One small serine sits among methionines and phenylalanines on the surface of a STAS domain-containing protein from a Chloroflexota bacterium. That helical surface was the target for a 63-residue minibinder.

Target sequence: MPRVLGASRNTAKPFGLADRMPVRDESQGDKMEITITQAASPKAVTVMHLHGNVDSTTFEQFQNAAADLIAQGARDMVIDLTQTPYMSSAGLRALNVIYNSLRDENATRSDINAGVVKGTYKSPHLKLAAPSKRVLETLKMSGFDMFLEIHPNVASAVASF

Starting binder: EEEEEDREFEAAAALYRYYRRAKKKSEGGEEEREEAERPIIYYIQYLLNGDREFLLLLLRASQ

Backbone model:
Amino acid sequence: MPRVLGASRNTAKPFGLADRMPVRDESQGDKMEITITQAASPKAVTVMHLHGNVDSTTFEQFQNAAADLIAQGARDMVIDLTQTPYMSSAGLRALNVIYNSLRDENATRSDINAGVVKGTYKSPHLKLAAPSKRVLETLKMSGFDMFLEIHPNVASAVASF
Amino acid sequence: EEEEEDREFEAAAALYRYYRRAKKKSEGGEEEREEAERPIIYYIQYLLNGDREFLLLLLRASQ
Repeated sequence: MPRVLGASRNTAKPFGLADRMPVRDESQGDKMEITITQAASPKAVTVMHLHGNVDSTTFEQFQNAAADLIAQGARDMVIDLTQTPYMSSAGLRALNVIYNSLRDENATRSDINAGVVKGTYKSPHLKLAAPSKRVLETLKMSGFDMFLEIHPNVASAVASF
Repeated sequence: EEEEEDREFEAAAALYRYYRRAKKKSEGGEEEREEAERPIIYYIQYLLNGDREFLLLLLRASQ
């Protein structure tokens, strides 16, 4: 067979159809729904409503949705946890990524660190609302309450901007 | 890749919980409270900066 440079139809699957596995469509229970609302006070506040757990199977959906909103200009955000029964370490990592995306680059890190220790710093751009008792405990046990405001409801979080 | 970052995050959070408990139970003078505070600060700096150097400082403080 002569060698031919350029296009080739040699992407044939190595072992054919025997390597295909049937995929059972049982995506129930692990899917998270995210809805977005906008509020005013006096700036625009973007509220992300999370419906479902934030865990290893859903954290990317949460993180990517926030990244898209930030890329579209969202600066002040509330994460509504009313319908989020559970948040894992993966969810906390996603939340930390979102915090850092919204962090003011002009604030010095030493001032932020000192304020966190003294209890005088909280993020001015990212706030949490209505966590369940379980999620609130998770946030406190990982120290997220040291730098994020946690409000009992969305209205309180929005008003605090 | 991401599994290793999750394990690092969980390890850091566990150390934070240990030192937070130690700070809360410290009934000694201000120096004992400040000693327990240093690892907590390293953990927060790790979160806020994403700099693995602070994770290493936290691990050393746990020695």

The serine is the target's S142. In the starting model, the binder's first helix ran past it and the target's S89, R93 and M141, while the second helix reached from it toward F147, V116 and R109. In what follows, residues numbered 63 or lower belong to the binder, and higher numbers to the target.

Structures and outcomes alike were computed, so every verdict on binding reflects predicted interface quality, with no experiment behind it. A script made each design from the best one so far, called the parent.

## Design 1: I44L

After I44L, predicted binding improved. In the binder's second helix, leucine rested against the target's V116 and M146, just as isoleucine had. Nearby, L48 gained contact with I112, and D51 formed a salt bridge with R109. Leucine branches farther from the backbone and suits helices better, which may have helped this stretch settle against the target. I44L was carried forward.

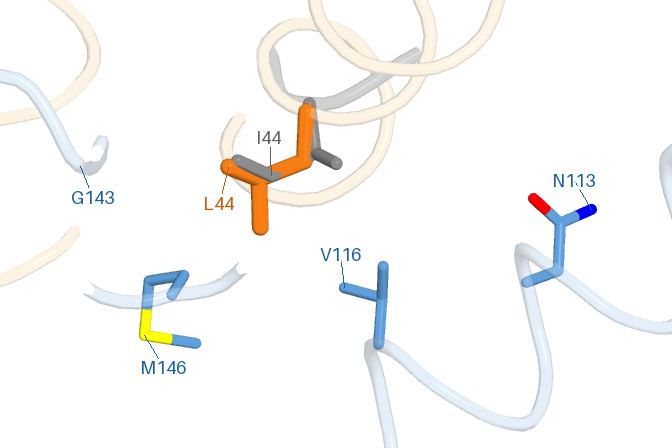
I44L near the target's N113, V116, G143 and M146, with the old side chain gray, the new one orange and target residues blue. The close-ups each come from a single predicted structure, whose polar contacts are dashed; the text follows the consensus of the predictions, so the two can differ.

## Design 2: L47E

The bottom line on L47E was much poorer predicted binding. Farther along the second helix, L47 had nestled against N96, F144 and F147, with its backbone hydrogen-bonded to N100. With glutamate, the model found no reliable placement for the binder. Burying a negative charge beside phenylalanines is costly, which probably explains the result.

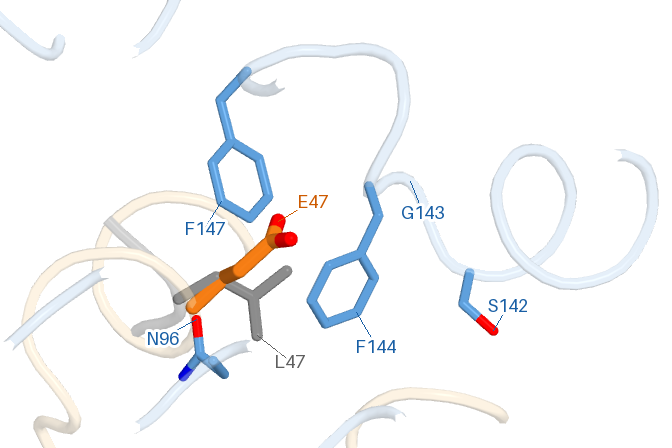
L47E laid onto the parent's pose, with the target's N96, S142, F144 and F147.

## Design 3: F54W

F54W was flagged for a predicted loss of affinity. F54, in the third helix, had only grazed R109, and tryptophan made no lasting contact with the target. The D51 salt bridge to R109 disappeared, as did a hydrogen bond from the L48 backbone to R103. The larger ring may have disturbed the neighboring loop and helix end.

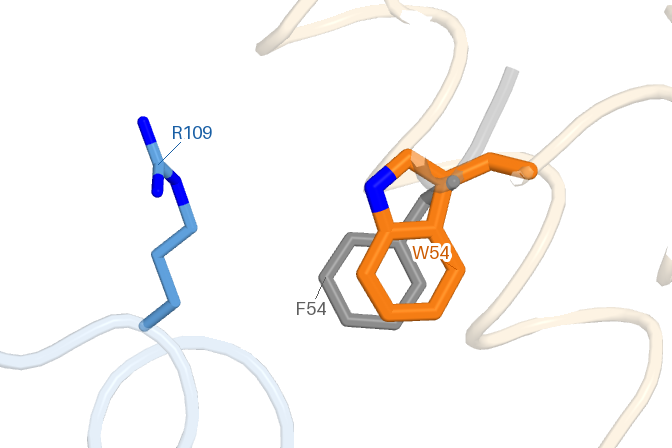
F54W with the target's R109.

## Design 4: Y43H

Compared with the parent, Y43H was predicted to bind far worse. Y43, in the second helix, had leaned against S142 and hydrogen-bonded to its backbone. Histidine left the complex without a convincing arrangement. It too can form hydrogen bonds, but its shorter side chain probably could not reproduce tyrosine's reach and fit.

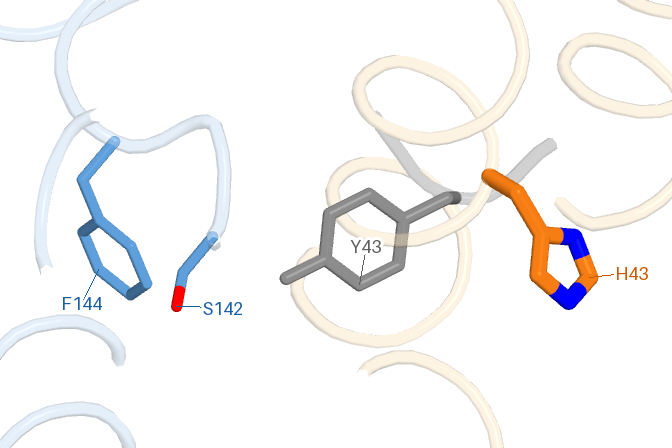
Y43H with the target's S142 and F144.

## Design 5: A13L and S26E

With A13L and S26E in the sequence, expected affinity was higher. In the first helix, A13 had scarcely reached M141 and S142, whereas leucine sat against S142. R17 also gained a hydrogen bond to the M141 backbone, though E10 no longer pressed against S89. Position 26, in a loop, had no stable target contact before or after. Leucine filling a gap is the likelier explanation, but the replacements were not tested separately. Both were kept.

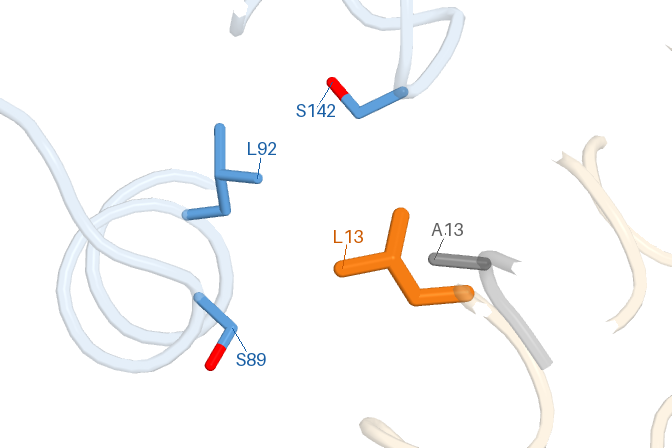
A13L with the target's S89, L92 and S142.

## Design 6: R17N

Predicted binding deteriorated after R17N. From the first helix, the long arginine had hydrogen-bonded to the backbone of M141, while asparagine merely brushed that residue. The shorter side chain probably could not span the distance.

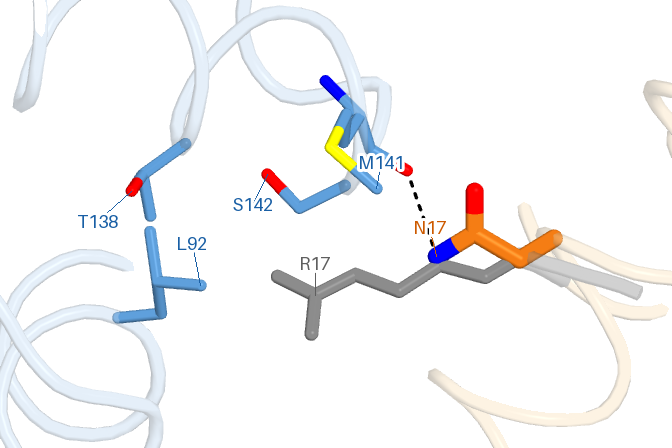
R17N with the target's L92, T138, M141 and S142.

## Design 7: Y16L and R20M

For Y16L with R20M, the verdict was much poorer predicted binding. Y16, in the first helix, had covered M141, S142 and G143, but leucine reached only S142. One turn along, R20 had skimmed K140 and M141, and methionine found M146 instead. The R17 hydrogen bond and the contact between L48 and V116 were lost. A flat ring may cover this stretch better than a branched chain, though either replacement could have contributed.

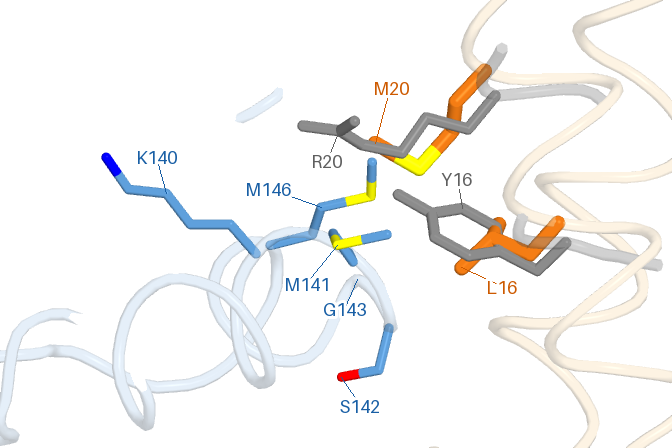
Y16L and R20M with the target's K140, M141, S142, G143 and M146.

## Design 8: E10Y and Y16K

E10Y with Y16K was flagged for a large predicted drop in affinity. The pair removed the hydrogen bond from E10, in the first helix, to S89, along with the ring covering M141 through G143. No dependable bound structure emerged. A bulky tyrosine might crowd S89, and a charged, flexible lysine might be a poor substitute for a ring, but their effects could not be separated.

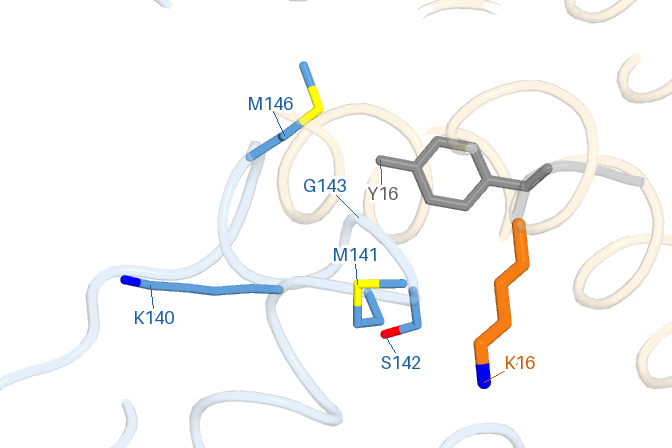
Y16K laid onto the parent's pose, with the target's M141, S142, G143 and M146.

## Design 9: Y16V and L44N

Against the parent, Y16V with L44N bound worse in the model. Valine kept none of tyrosine's steady contacts, and asparagine held on to M146 but lost V116. E5 gained contact with R93, but R17 lost its hydrogen bond, I41 left V117, and Q45 drew back from N113. Both helices seemed to loosen, plausibly because one new side chain was too short and the other too polar.

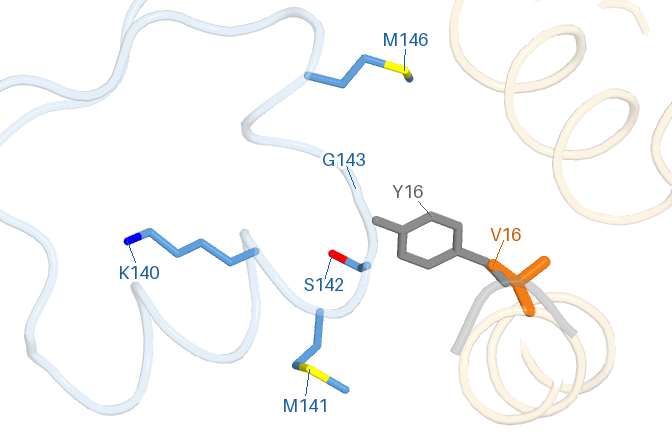
Y16V with the target's M141, S142, G143 and M146.

## Design 10: Y43R

Once Y43R was in place, expected affinity was far lower. The model could no longer dock the binder with any certainty. Arginine has the length that histidine lacked and can donate hydrogen bonds, so reach alone was apparently insufficient. The fit against S142 may need tyrosine's rigid ring and terminal hydroxyl together.

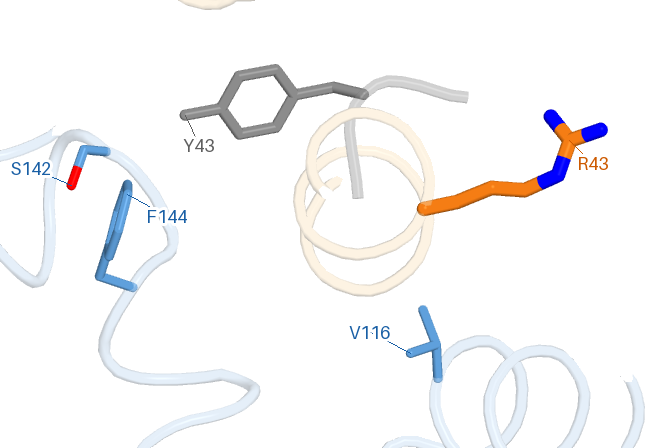
Y43R laid onto the parent's pose, with the target's V116, S142 and F144.

## Design 11: L13A and L44V

Following L13A and L44V, predicted binding deteriorated sharply. Alanine again made only glancing contact with M141 and S142. Valine touched N113 and V117 as well as V116 and M146, and D6 gained a hydrogen bond to S89. However, L47 lost its hold on N96 and N100, and L48 lost I112. The smaller side chains may have let the binder shift, picking up new neighbors at the expense of more useful ones.

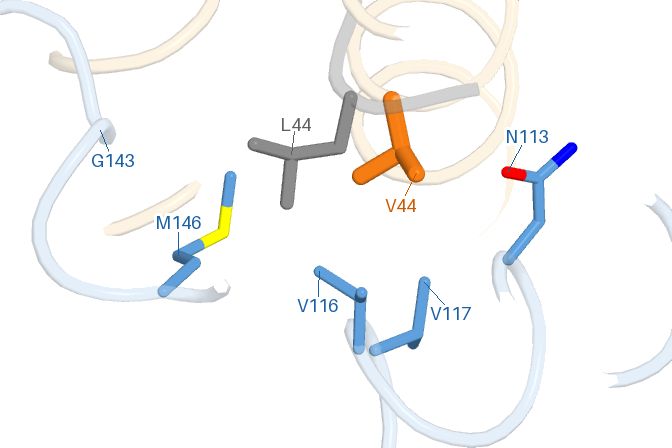
L44V with the target's N113, V116, V117 and M146.

## Design 12: R17P

R17P came down to poorer predicted binding. Like asparagine, proline only grazed M141 and lost the hydrogen bond to its backbone. It may also have strained the first helix, since proline lacks the backbone NH that helices rely on. A new contact between L13 and L92 evidently did not compensate.

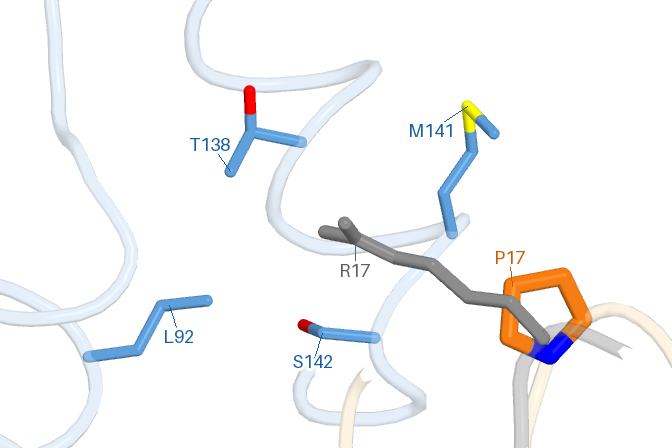
R17P with the target's L92, T138, M141 and S142.

## Design 13: E2A

E2A registered as making little difference to predicted affinity. At the beginning of the first helix, glutamate and alanine both sat at the fringe of R93. That charge probably contributed little in this parent, which stayed in place.

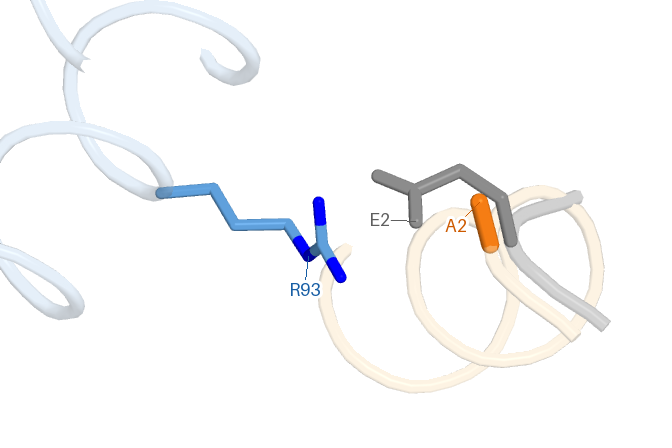
E2A with the target's R93.

## Design 14: L48A and G50H

Relative to the parent, L48A with G50H was predicted to bind far worse. Near the end of the second helix, L48 had tucked in among Y99, I112, V116, Y121 and F147, while G50, in the following loop, had lightly touched N100. The model gave no trustworthy complex for the pair. Alanine probably left a hydrophobic pocket empty, although replacing a flexible glycine could also have distorted the loop.

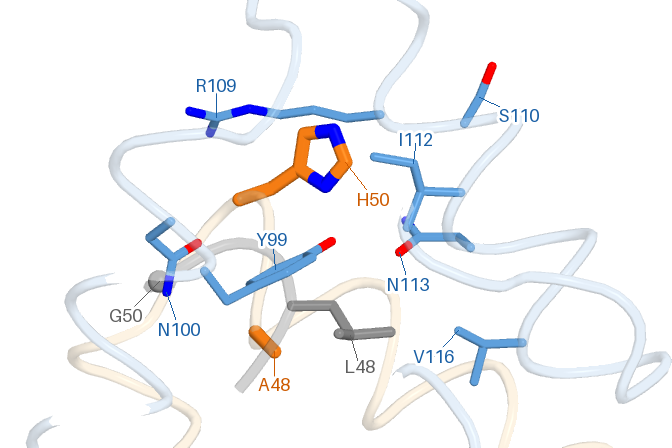
L48A and G50H laid onto the parent's pose, with the target's Y99, N100, R109, I112 and V116.

## Design 15: L44A and L48K

With L44A and L48K introduced, expected affinity was much lower, and the binder's position on the target became uncertain. These leucines, a turn apart, had together covered a greasy surface that included V116, M146 and F147. Alanine presumably gave up much of that cover, while lysine brought a charge to a largely nonpolar pocket. Either could have done the damage.

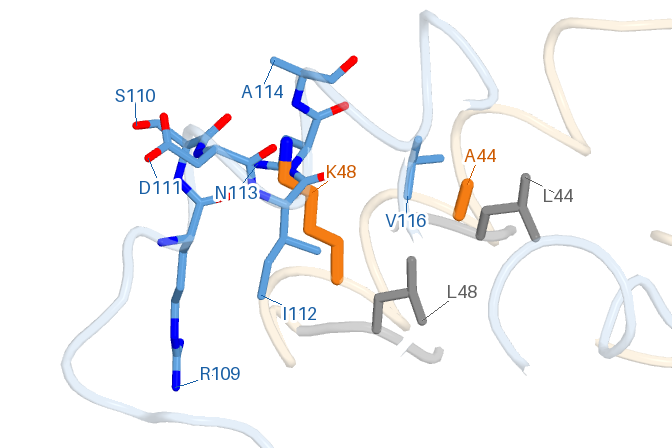
L48K and L44A laid onto the parent's pose, with the target's R109, I112, N113 and V116.

## Design 16: Y16F and N49H

After Y16F and N49H, modelled binding improved. Phenylalanine stayed over S142 and G143, though it eased away from M141. At the end of the second helix, histidine preserved asparagine's contact with R109 and hydrogen bond to N113, and added contact with I112. Elsewhere, L13 reached L92 and R20 hydrogen-bonded to the K140 backbone, while I41 left V117 and the E10 and R17 hydrogen bonds lapsed.

Tyrosine's hydroxyl thus appeared dispensable at position 16, and histidine may have helped by offering more surface while remaining polar. Neither could be credited alone, and both passed into the new parent.

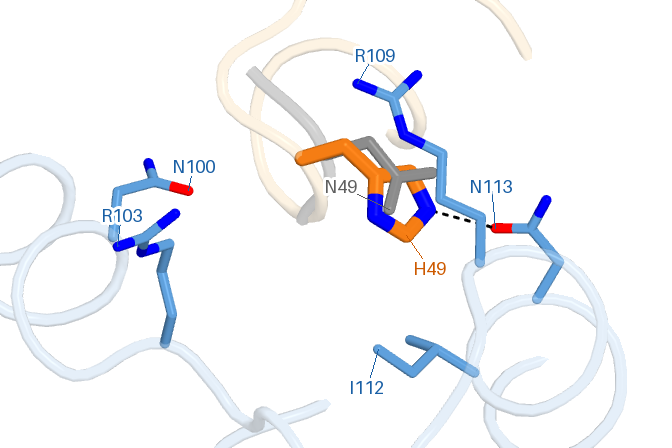
N49H with the target's N100, R103, R109, I112 and N113.

## Design 17: Y43T and L44Y

The outcome of Y43T with L44Y was much poorer predicted binding, with no credible docked structure. Threonine retained a hydroxyl, but probably held it too close to the helix to reach the S142 backbone as Y43 had. Next door, tyrosine may have been too bulky for leucine's place against M146. The loss matched the earlier replacements of Y43, though L44Y may have added to it.

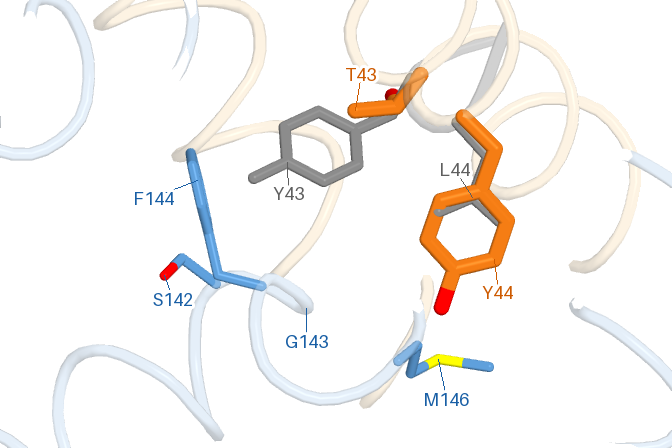
L44Y and Y43T with the target's S142, G143, F144 and M146.

## Design 18: L13K and L44F

L13K with L44F was flagged for a steep fall in predicted affinity. L13 had lain against S89, L92 and S142. Lysine kept S142 and hydrogen-bonded to S89, but gave up L92. Phenylalanine spread beyond M146 to V116, G143 and F147, while L47 lost contact with N96 and the L48 backbone lost a hydrogen bond to Y99. The new contacts do not explain such a drop, but a partly buried charge or a ring displacing its neighbors might.

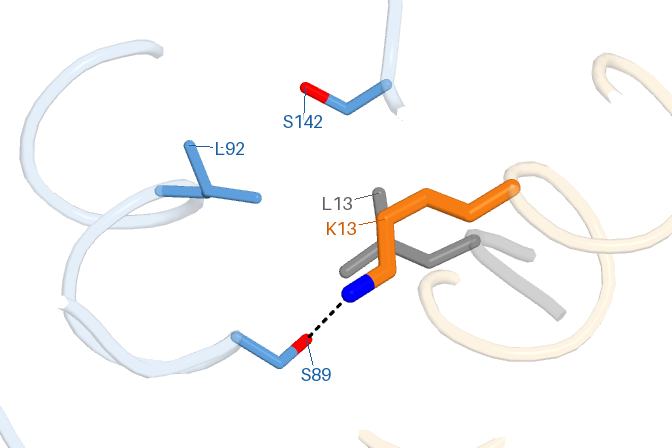
L13K with the target's S89, L92 and S142.

## Design 19: D6A and Q45L

Next to the parent, D6A with Q45L was predicted to bind better. In the first helix, the D6 salt bridge with R93 became a simple contact from alanine. In the second, the Q45 hydrogen bond to N113 gave way to leucine lying against N113 and V116. L44 regained V116, and hydrogen bonds returned between E10 and S89 and between the L47 backbone and N100, although L13 slipped off L92.

Extending the nonpolar face toward V116 may have outweighed the lost polar interactions, but the contribution of each replacement remained unknown. Both were kept.

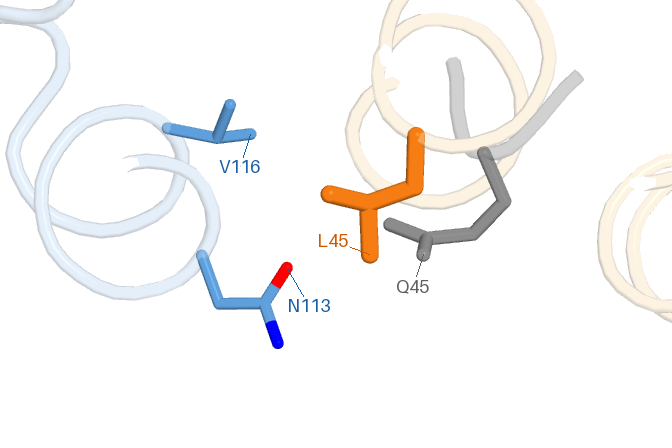
Q45L with the target's N113 and V116.

## What the predictions favored

The best design overall carried D6A, A13L, Y16F, S26E, I44L, Q45L and N49H. It ranked far above the starting binder, and its interface was predicted with confidence.

Final binder: EEEEEAREFEAALALFRYYRRAKKKEEGGEEEREEAERPIIYYLLYLLHGDREFLLLLLRASQ

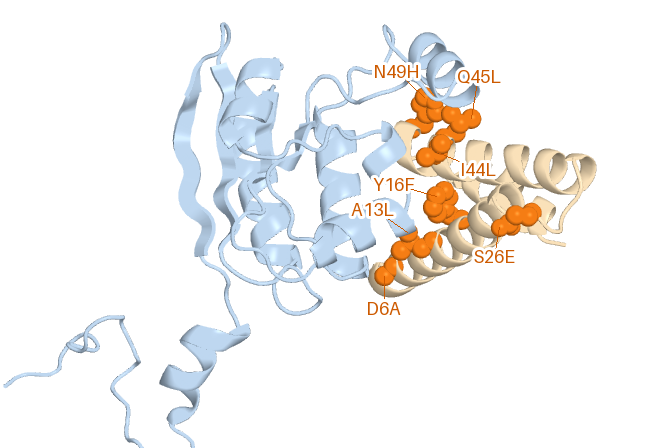
The final complex, with the target pale blue, the binder pale orange and side chains that differ from the start shown as orange spheres.

The predictions favored a leucine-rich second helix: L44 against the target's V116 and M146, L45 against N113 and V116, L47 against F144 and F147, and L48 among Y99, I112, Y121 and F147. Around S142, they favored tyrosine at binder position 43 to reach the target's backbone, leucine at 13 and an aromatic ring at 16. F9, never varied, lay against L92, R93 and F144.

Polar groups suited the edges, with E2 and E5 near R93, E10 at S89, H49 at N113 and D51 at R109. Arginine at 17 fared better than asparagine or proline, even though its hydrogen bond did not persist. The evidence was clearest for Y43, L44, L47 and R17, which were tested through single replacements.

The predictions argued against replacing Y43, putting charges at 13, 47 or 48, shrinking 48, losing the ring at 16, or enlarging F54. At 44, designs with smaller, polar or aromatic side chains all fared worse than their leucine parent, though each carried a second replacement. Overall, the models favored well-fitted nonpolar side chains in the center, a precisely placed tyrosine, and charges kept to the rim.